# Designing an antibody Fv against a DUF551 domain-containing protein

The target is a DUF551 domain-containing protein from Novosphingobium sp. ES2-1.

Target sequence: MTTDWKPISTAPKNEAGEFLGPTILIYYQADGLPWPAYWGPSSDSRIDGAWMCADDDAGEFRTEDVTHWMPLPPAPTPQEARHD

Starting heavy (HC) and light (LC) chains, each numbered sequentially: VH: EVKLHQSGAELVNPGASVKISCKAPGYPYRRWFIEWVKQRPGHGLEWIGEIDMLDGDTNYNEKFKDKATFTADTSSNTAYMQLSSLTSDDSAVYYCAKSAIKYWGQGTTVTVSS VL: DIELTQSPSSMYASLGERVTITCKASQDVKIFFNWFQQKPGKSPKTLIYHAAFLEDGVPSRFSGSGSGQDYSLIISSLEFEDMGIYYCLQTYSLPKTFGGGTKLELK

Computed backbone of the complex, before any changes:
């Protein structure tokens, strides 16, 4: 198991002029699970953004509970998924 | 498909109160909001306010802060709006909505008898 | 409160016509801006969110554009099912506010 977790303060967010950030893996300490997420506009317009679950409509992560991130692993190759 | 389900139509007397429910799919441990919207012919659409289904925090449109009260039952993903001291101006269709007013409930018609 | 001025208030259009509906905000709303359609007796149906993103299941003939204070909804080729009332909505500043609507009728 890699130990590639980085502090969330170093996570990529949206670039100037871009609406959404790249999809990464975040660690959410509120449930103790990693989630695919991106930085995007919050439904609460009083804050400038939030970590959003990559599944559209799955809610916003509470900012103080997103502690670490890492890049998403690449998709598995078809040969690794087969035993033929 | 995101479905929000609201309680049924209400016919009420002036001065009474009514409580409308809205059940929606939600997620534990995350912030997600139920928004409330009023629609009357000739008055368009008005945002009443919202409730955070994670912690119960509310934001009210100042116009409605003495009219509407939001509560939630987080175990059943159900939000409630109570409207108090009803008058004929409160006769309307009331919608709940989710995800920054992206998904809409079916509406609840409230009719205040004269 | 941010005021949304929607134009036109009503219009007639023919099948296959390109339709443009505009909405002007009294302040910069930074693309926190949605468009939705409502048919008689039905609940609203969102078409466009965050100024330009097409909601899942909405036909590709619908598009949105704009930034700052000026936003547009475009129907590239009008179909019969597109009749109804179209509304804009800003979600940038509380209270959230709606445009007055555009009634789209078949000519």
């Amino acid at each position: 198991m890699t130990t590639d977790w980085k502090p969330i303060s170093t996570a990529p967010k949206n670039e100037a002029g871009e609406f959404l950030g790249p999809t990464i893996l975040i660690y959410y300490q509120a449930d103790g699970l990693p989630w695919p997420a991106y930085w995007g506009p919050s439904s609460d317009s009083r804050i400038d953004g939030a970590w959003m679950c990559a599944d559209d409509d799955a809610g916003e992560f509470r900012t103080e509970d997103v502690t670490h991130w890492m890049p998403l692993p690449p998709a598995p190759t078809p040969q690794e998924a087969r035993h033929d | 498909e995101v479905k929000l389900h609201q309680s049924g139509a209400e016919l009420v007397n002036p001065g009474a109160s009514v409580k409308i429910s809205c059940k929606a799919p939600g997620y534990p441990y995350r912030r997600w909001f139920i928004e409330w919207v009023k629609q009357r012919p000739g008055h368009g659409l008005e945002w009443i306010g919202e409730i955070d289904m994670l912690d119960g925090d509310t934001n009210y449109n100042e116009k409605f802060k003495d009219k509407a009260t939001f509560t939630a039952d987080t175990s059943s993903n159900t939000a409630y709006m109570q409207l108090s001291s009803l008058t004929s101006d409160d006769s309307a269709v009331y919608y709940c909505a989710k995800s920054a007013i992206k998904y809409w409930g079916q509406g609840t018609t409230v009719t205040v008898s004269s | 409160d941010i005021e949304l001025t929607q134009s036109p208030s009503s219009m007639y259009a023919s099948l296959g016509e390109r339709v443009t509906i505009t909405c002007k905000a009294s302040q910069d709303v930074k693309i926190f801006f949605n468009w939705f359609q409502q048919k008689p007796g039905k609940s609203p149906k969102t078409l466009i969110y965050h100024a330009a993103f097409l909601e899942d299941g909405v036909p590709s003939r619908f598009s949105g554009s704009g930034s700052g204070q000026d936003y547009s909804l475009i129907i590239s080729s009008l179909e019969f099912e597109d009749m109804g009332i179209y509304y804009c909505l800003q979600t940038y500043s509380l209270p959230k506010t709606f445009g007055g609507g555009t009634k789209l009728e078949l000519k």

All structures and binding effects here are computed, not measured.

## The LC edge and the HC loops

What happens on changing LC His50 to Met, where the CDR-L2 histidine has no steady contact with the target?

Prediction: The mutant is less likely to bind, by the model, and the starting design stays. No reliable pose emerges, so contacts cannot explain why.

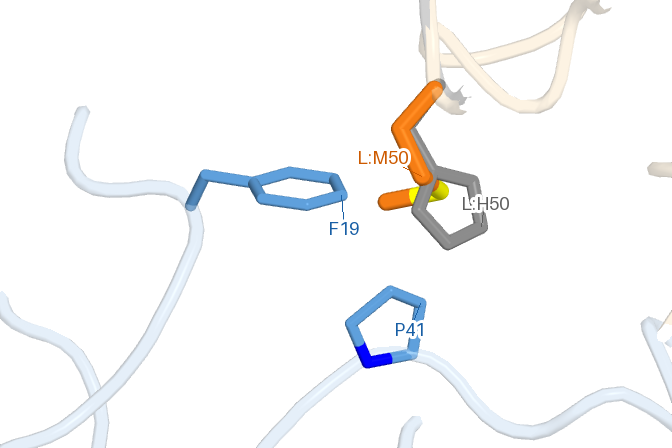
LC His50 to Met, overlaid on the earlier pose near target Phe19 and Pro41, with old side chains gray, new ones orange and target residues blue. Dashes in these pictures mark polar contacts in a single prediction; some don't hold up in repeat predictions, and the text doesn't count them.

What about HC Arg30 to Leu in CDR-H1? The arginine lies against target Tyr28, Trp35, Ala58 and Phe61 and hydrogen-bonds to the Ala58 backbone.

Prediction: This is expected to enhance affinity and becomes the best design so far. Leucine keeps that packing and adds target Gly59, although the hydrogen bond goes, as does HC Arg31's salt bridge to target Asp44. This largely aromatic pocket probably prefers a compact, uncharged occupant.

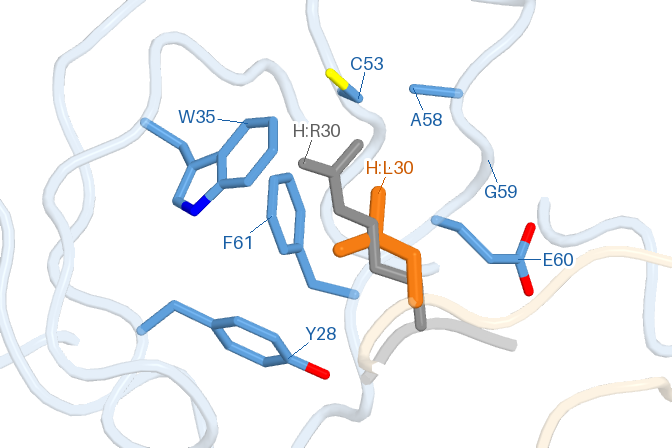
HC Arg30 to Leu among target Tyr28, Trp35, Ala58 and Phe61.

In CDR-H2, HC Leu54 rests on target Arg62. How does Leu54 to Val fare?

Prediction: It scores below the best design so far and is dropped. Valine only grazes target Arg62, and several contacts elsewhere shift. It may be too short to cover the arginine's hydrocarbon stem.

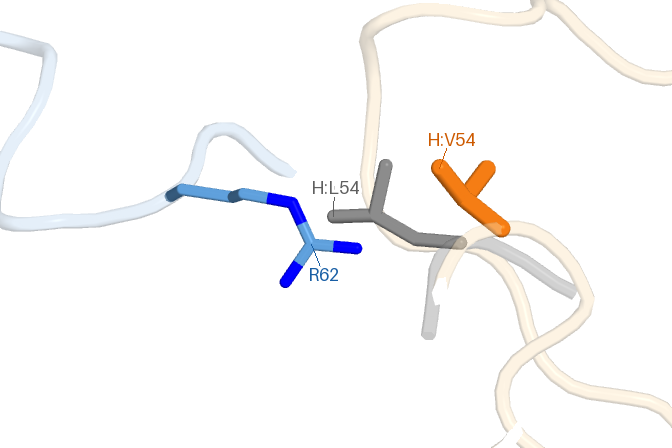
HC Leu54 to Val beside target Arg62.

HC Ser99, in CDR-H3, brushes target Asp57. What follows from Ser99 to Lys?

Prediction: The replacement is predicted to impair binding and is discarded. Lysine forms a salt bridge and a backbone hydrogen bond with target Asp56, but HC Lys102 loses its bridge to target Asp57, and LC Lys30 leaves target Phe19. The new ion pair may cost more than it supplies.

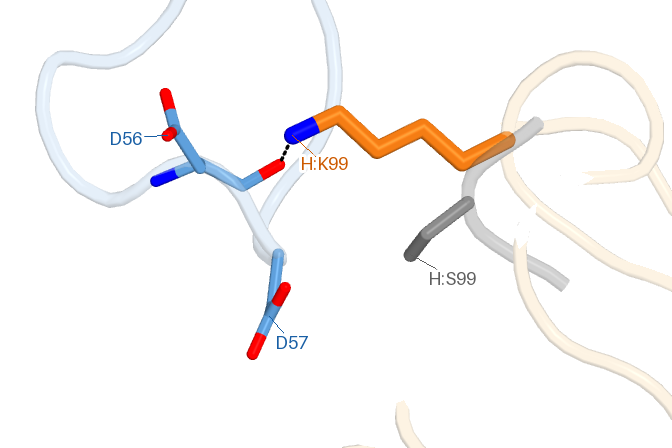
HC Ser99 to Lys near target Asp56 and Asp57.

## The LC face

What does LC Phe32 to Arg do in CDR-L1, where the ring sits on target Pro41?

Prediction: It is predicted to improve binding and joins HC Leu30 in the best design so far. Arginine retains the proline contact, packs against target Asp48 and hydrogen-bonds to the backbones of target Ser42 and Asp48. HC Arg31 also regains its bridge to target Asp44, though contacts with target Asp57 and Glu60 are lost. A long, positive hydrogen-bond donor plausibly suits this acidic loop.

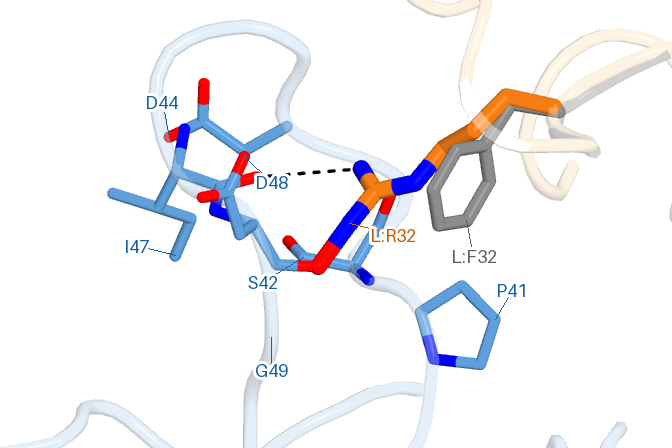
LC Phe32 to Arg near target Pro41, Ser42 and Asp48, with the old binder overlaid on the new pose.

LC Phe53, in CDR-L2, covers target Phe19 and Leu20. Does Phe53 to Tyr matter?

Prediction: It scores about level with the best design so far and is not kept. Tyrosine holds target Phe19 but loses Leu20; the hydroxyl apparently offers this greasy patch nothing extra.

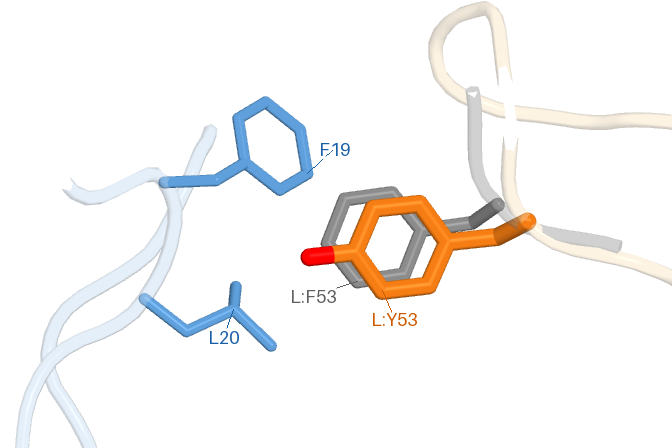
LC Phe53 to Tyr beside target Phe19 and Leu20.

## Along CDR-H1

HC Phe33 lies against target Ser43 and Asp44. What comes of Phe33 to His?

Prediction: This is expected to reduce affinity, so phenylalanine stays. Histidine only skims target Ser43, and HC Arg31 loses its bridge to target Asp44. The larger ring may help seat this target loop.

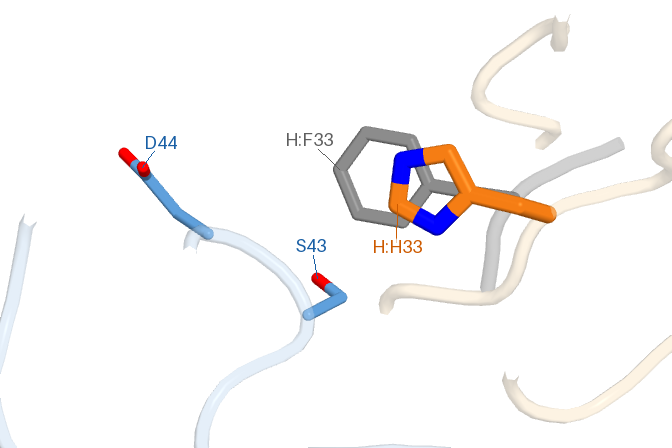
HC Phe33 to His near target Ser43 and Asp44.

HC Trp32 makes only glancing contact with target Gly59. What does Trp32 to Ser change?

Prediction: Binding is expected to stay much the same, and the mutant is set aside. Serine has no steady target contact, suggesting that the large ring contributes little.

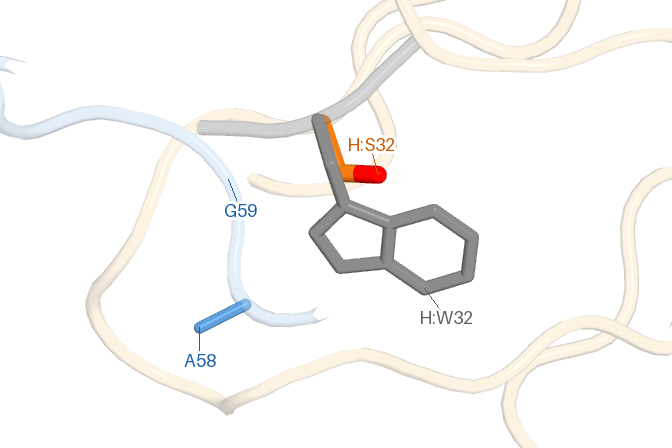
HC Trp32 to Ser near target Ala58 and Gly59.

And HC Trp32 to Tyr, at that same lightly touching position?

Prediction: It scores about level, and tryptophan remains. Tyrosine also just reaches target Gly59, while HC Leu30 loses some packing. The position appears tolerant of different sizes.

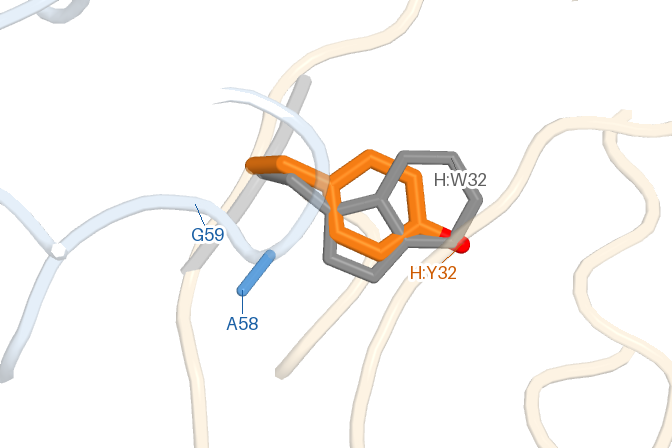
HC Trp32 to Tyr near target Ala58 and Gly59.

## CDR-L2 beside the target's proline

In the best design so far, LC His50 now leans on target Pro41. How does His50 to Thr compare?

Prediction: It is about as likely to bind, by the model, and is not adopted. Threonine makes no lasting target contact, so this packing seems dispensable. The earlier methionine sat in a different design, which limits comparison.

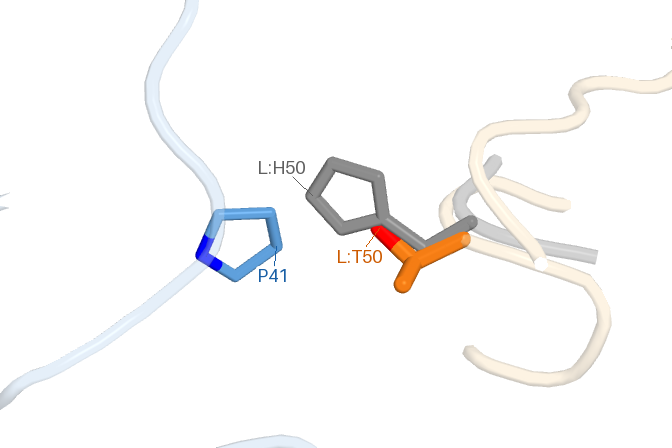
LC His50 to Thr beside target Pro41.

## CDR-H1 at the pocket and its rim

What about HC Arg31 to Trp? The arginine forms a salt bridge with target Asp44, packs against Arg62, lies near the like-charged Arg46 and shares a backbone hydrogen bond with Glu60.

Prediction: The mutant scores far below the best design so far and is dropped. Tryptophan keeps the backbone bond and touches target Ile47, Glu60 and Arg62, but cannot form the salt bridge. HC Asp57 also loses its bridge to target Arg46. A bulky neutral ring probably fits poorly among these charges.

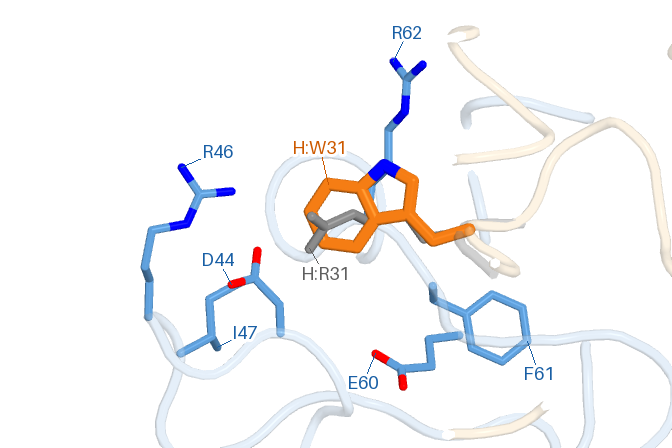
HC Arg31 to Trp among target Asp44, Ile47, Glu60 and Arg62.

HC Leu30 now nestles among target Tyr28, Cys53, Ala58, Gly59, Glu60 and Phe61. What does Leu30 to Trp do?

Prediction: It is expected to reduce affinity sharply, so leucine stays. Tryptophan reaches target Trp35 but loses Gly59 and Glu60, and HC Arg31 parts from target Asp44. The ring is probably too large to fit without disturbing its neighbor.

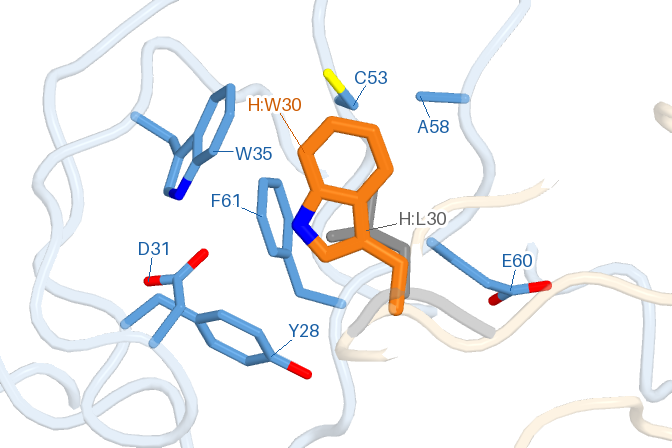
HC Leu30 to Trp among target Tyr28, Trp35, Cys53 and Phe61.

## CDR-L3 and the HC loops

LC Ser93, in CDR-L3, grazes target Ser45. Does Ser93 to Thr make a difference?

Prediction: Little change in affinity is expected, and serine is retained. Threonine has no steady target contact, consistent with a peripheral position.

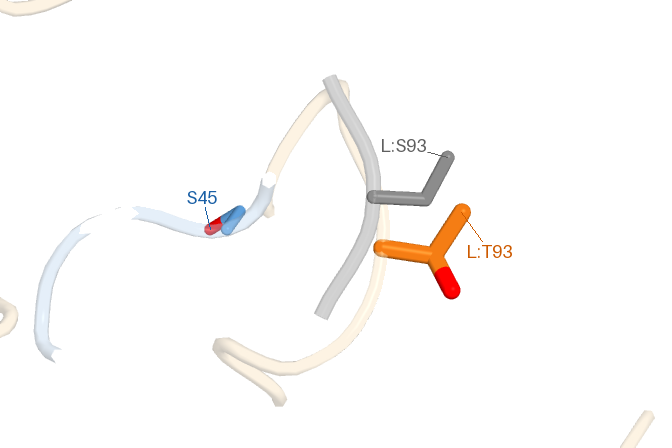
LC Ser93 to Thr near target Ser45.

What if HC Leu30 to Asn, in the aromatic pocket, comes with LC Tyr92 to Arg, where tyrosine brushes target Ser45 and Asp48?

Prediction: The pair scores about level and is not carried forward. Asparagine hydrogen-bonds to target Tyr28 and the Ala58 backbone and packs against Glu60 and Phe61; arginine's contacts remain faint. Hydrogen bonds may compensate for reduced packing, but the two effects cannot be separated.

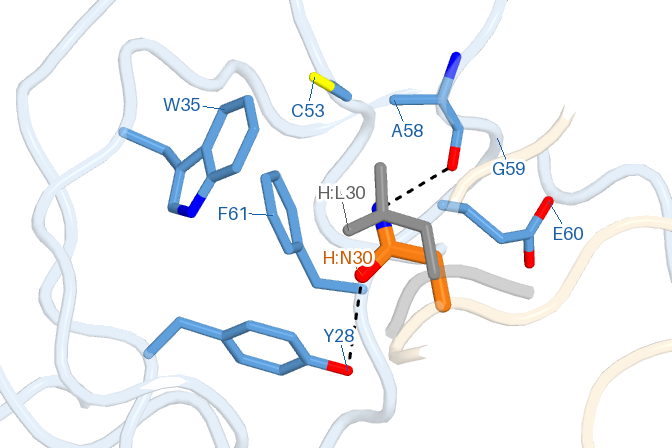
HC Leu30 to Asn among target Tyr28, Ala58, Glu60 and Phe61.

How do HC Asn59 to Tyr and LC Leu94 to Asp fare together? The CDR-H2 asparagine just reaches target Arg46, and the CDR-L3 leucine rests on target Ser45.

Prediction: The pair is predicted to improve binding, and both enter the best design so far. Tyrosine packs against target Arg46, while aspartate forms a salt bridge with it and hydrogen-bonds to target Ser45. HC Glu50 takes over from HC Asp57 in bridging to that arginine. Surrounding a positive group with a ring and acids plausibly helps, though neither replacement can be credited alone.

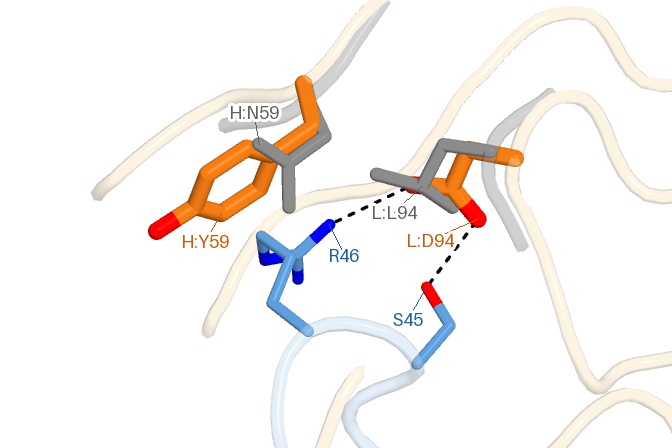
LC Leu94 to Asp and HC Asn59 to Tyr around target Ser45 and Arg46.

HC Ser99 now lightly touches target Ser43 and Asp56. What about Ser99 to Thr?

Prediction: Binding is predicted to be essentially unchanged, so serine stays. Threonine makes the same faint contacts, suggesting that a small side chain suffices.

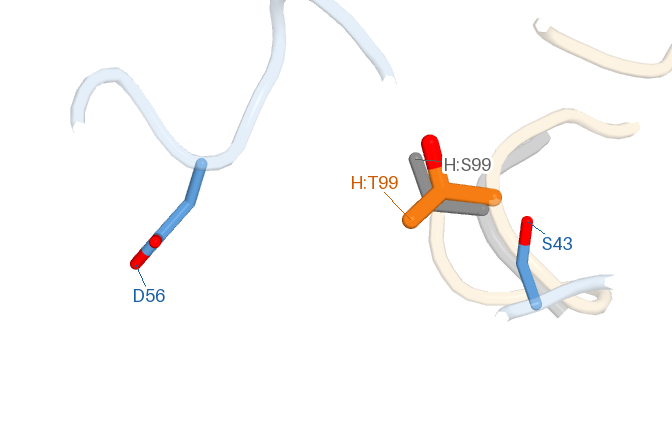
HC Ser99 to Thr near target Ser43 and Asp56.

## What the target wants

The best design overall carries HC Arg30 to Leu, HC Asn59 to Tyr, LC Phe32 to Arg and LC Leu94 to Asp. It scores far above the start, with a confidently modelled interface.

Final sequences: VH: EVKLHQSGAELVNPGASVKISCKAPGYPYLRWFIEWVKQRPGHGLEWIGEIDMLDGDTYYNEKFKDKATFTADTSSNTAYMQLSSLTSDDSAVYYCAKSAIKYWGQGTTVTVSS VL: DIELTQSPSSMYASLGERVTITCKASQDVKIRFNWFQQKPGKSPKTLIYHAAFLEDGVPSRFSGSGSGQDYSLIISSLEFEDMGIYYCLQTYSDPKTFGGGTKLELK

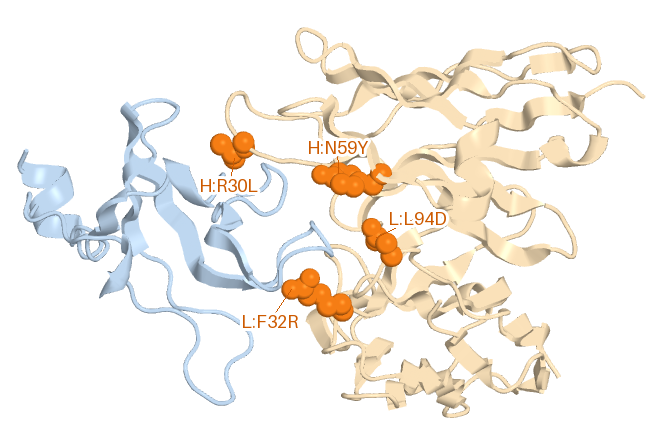
The final complex, with the target pale blue, the binder pale orange and the changed side chains as orange spheres.

The predictions favor a medium-sized, uncharged residue at HC 30, such as leucine, in the pocket lined by target Tyr28 and Phe61. For the target's acidic loop, they favor arginine at HC 31 by Asp44, phenylalanine beside it at HC 33, and arginine at LC 32 bonding to the Ser42 and Asp48 backbones. Target Arg46 is best met by HC Tyr59 and LC Asp94 together, target Arg62 by HC Leu54, and target Phe19 by an aromatic ring at LC 53. HC 32 and LC 93 appear tolerant.

The predictions weigh most heavily against tryptophan at HC 30 or 31. They also disfavor smaller side chains at HC 33 and 54, methionine at LC 50 in the starting design, and lysine at HC 99, despite its new salt bridge.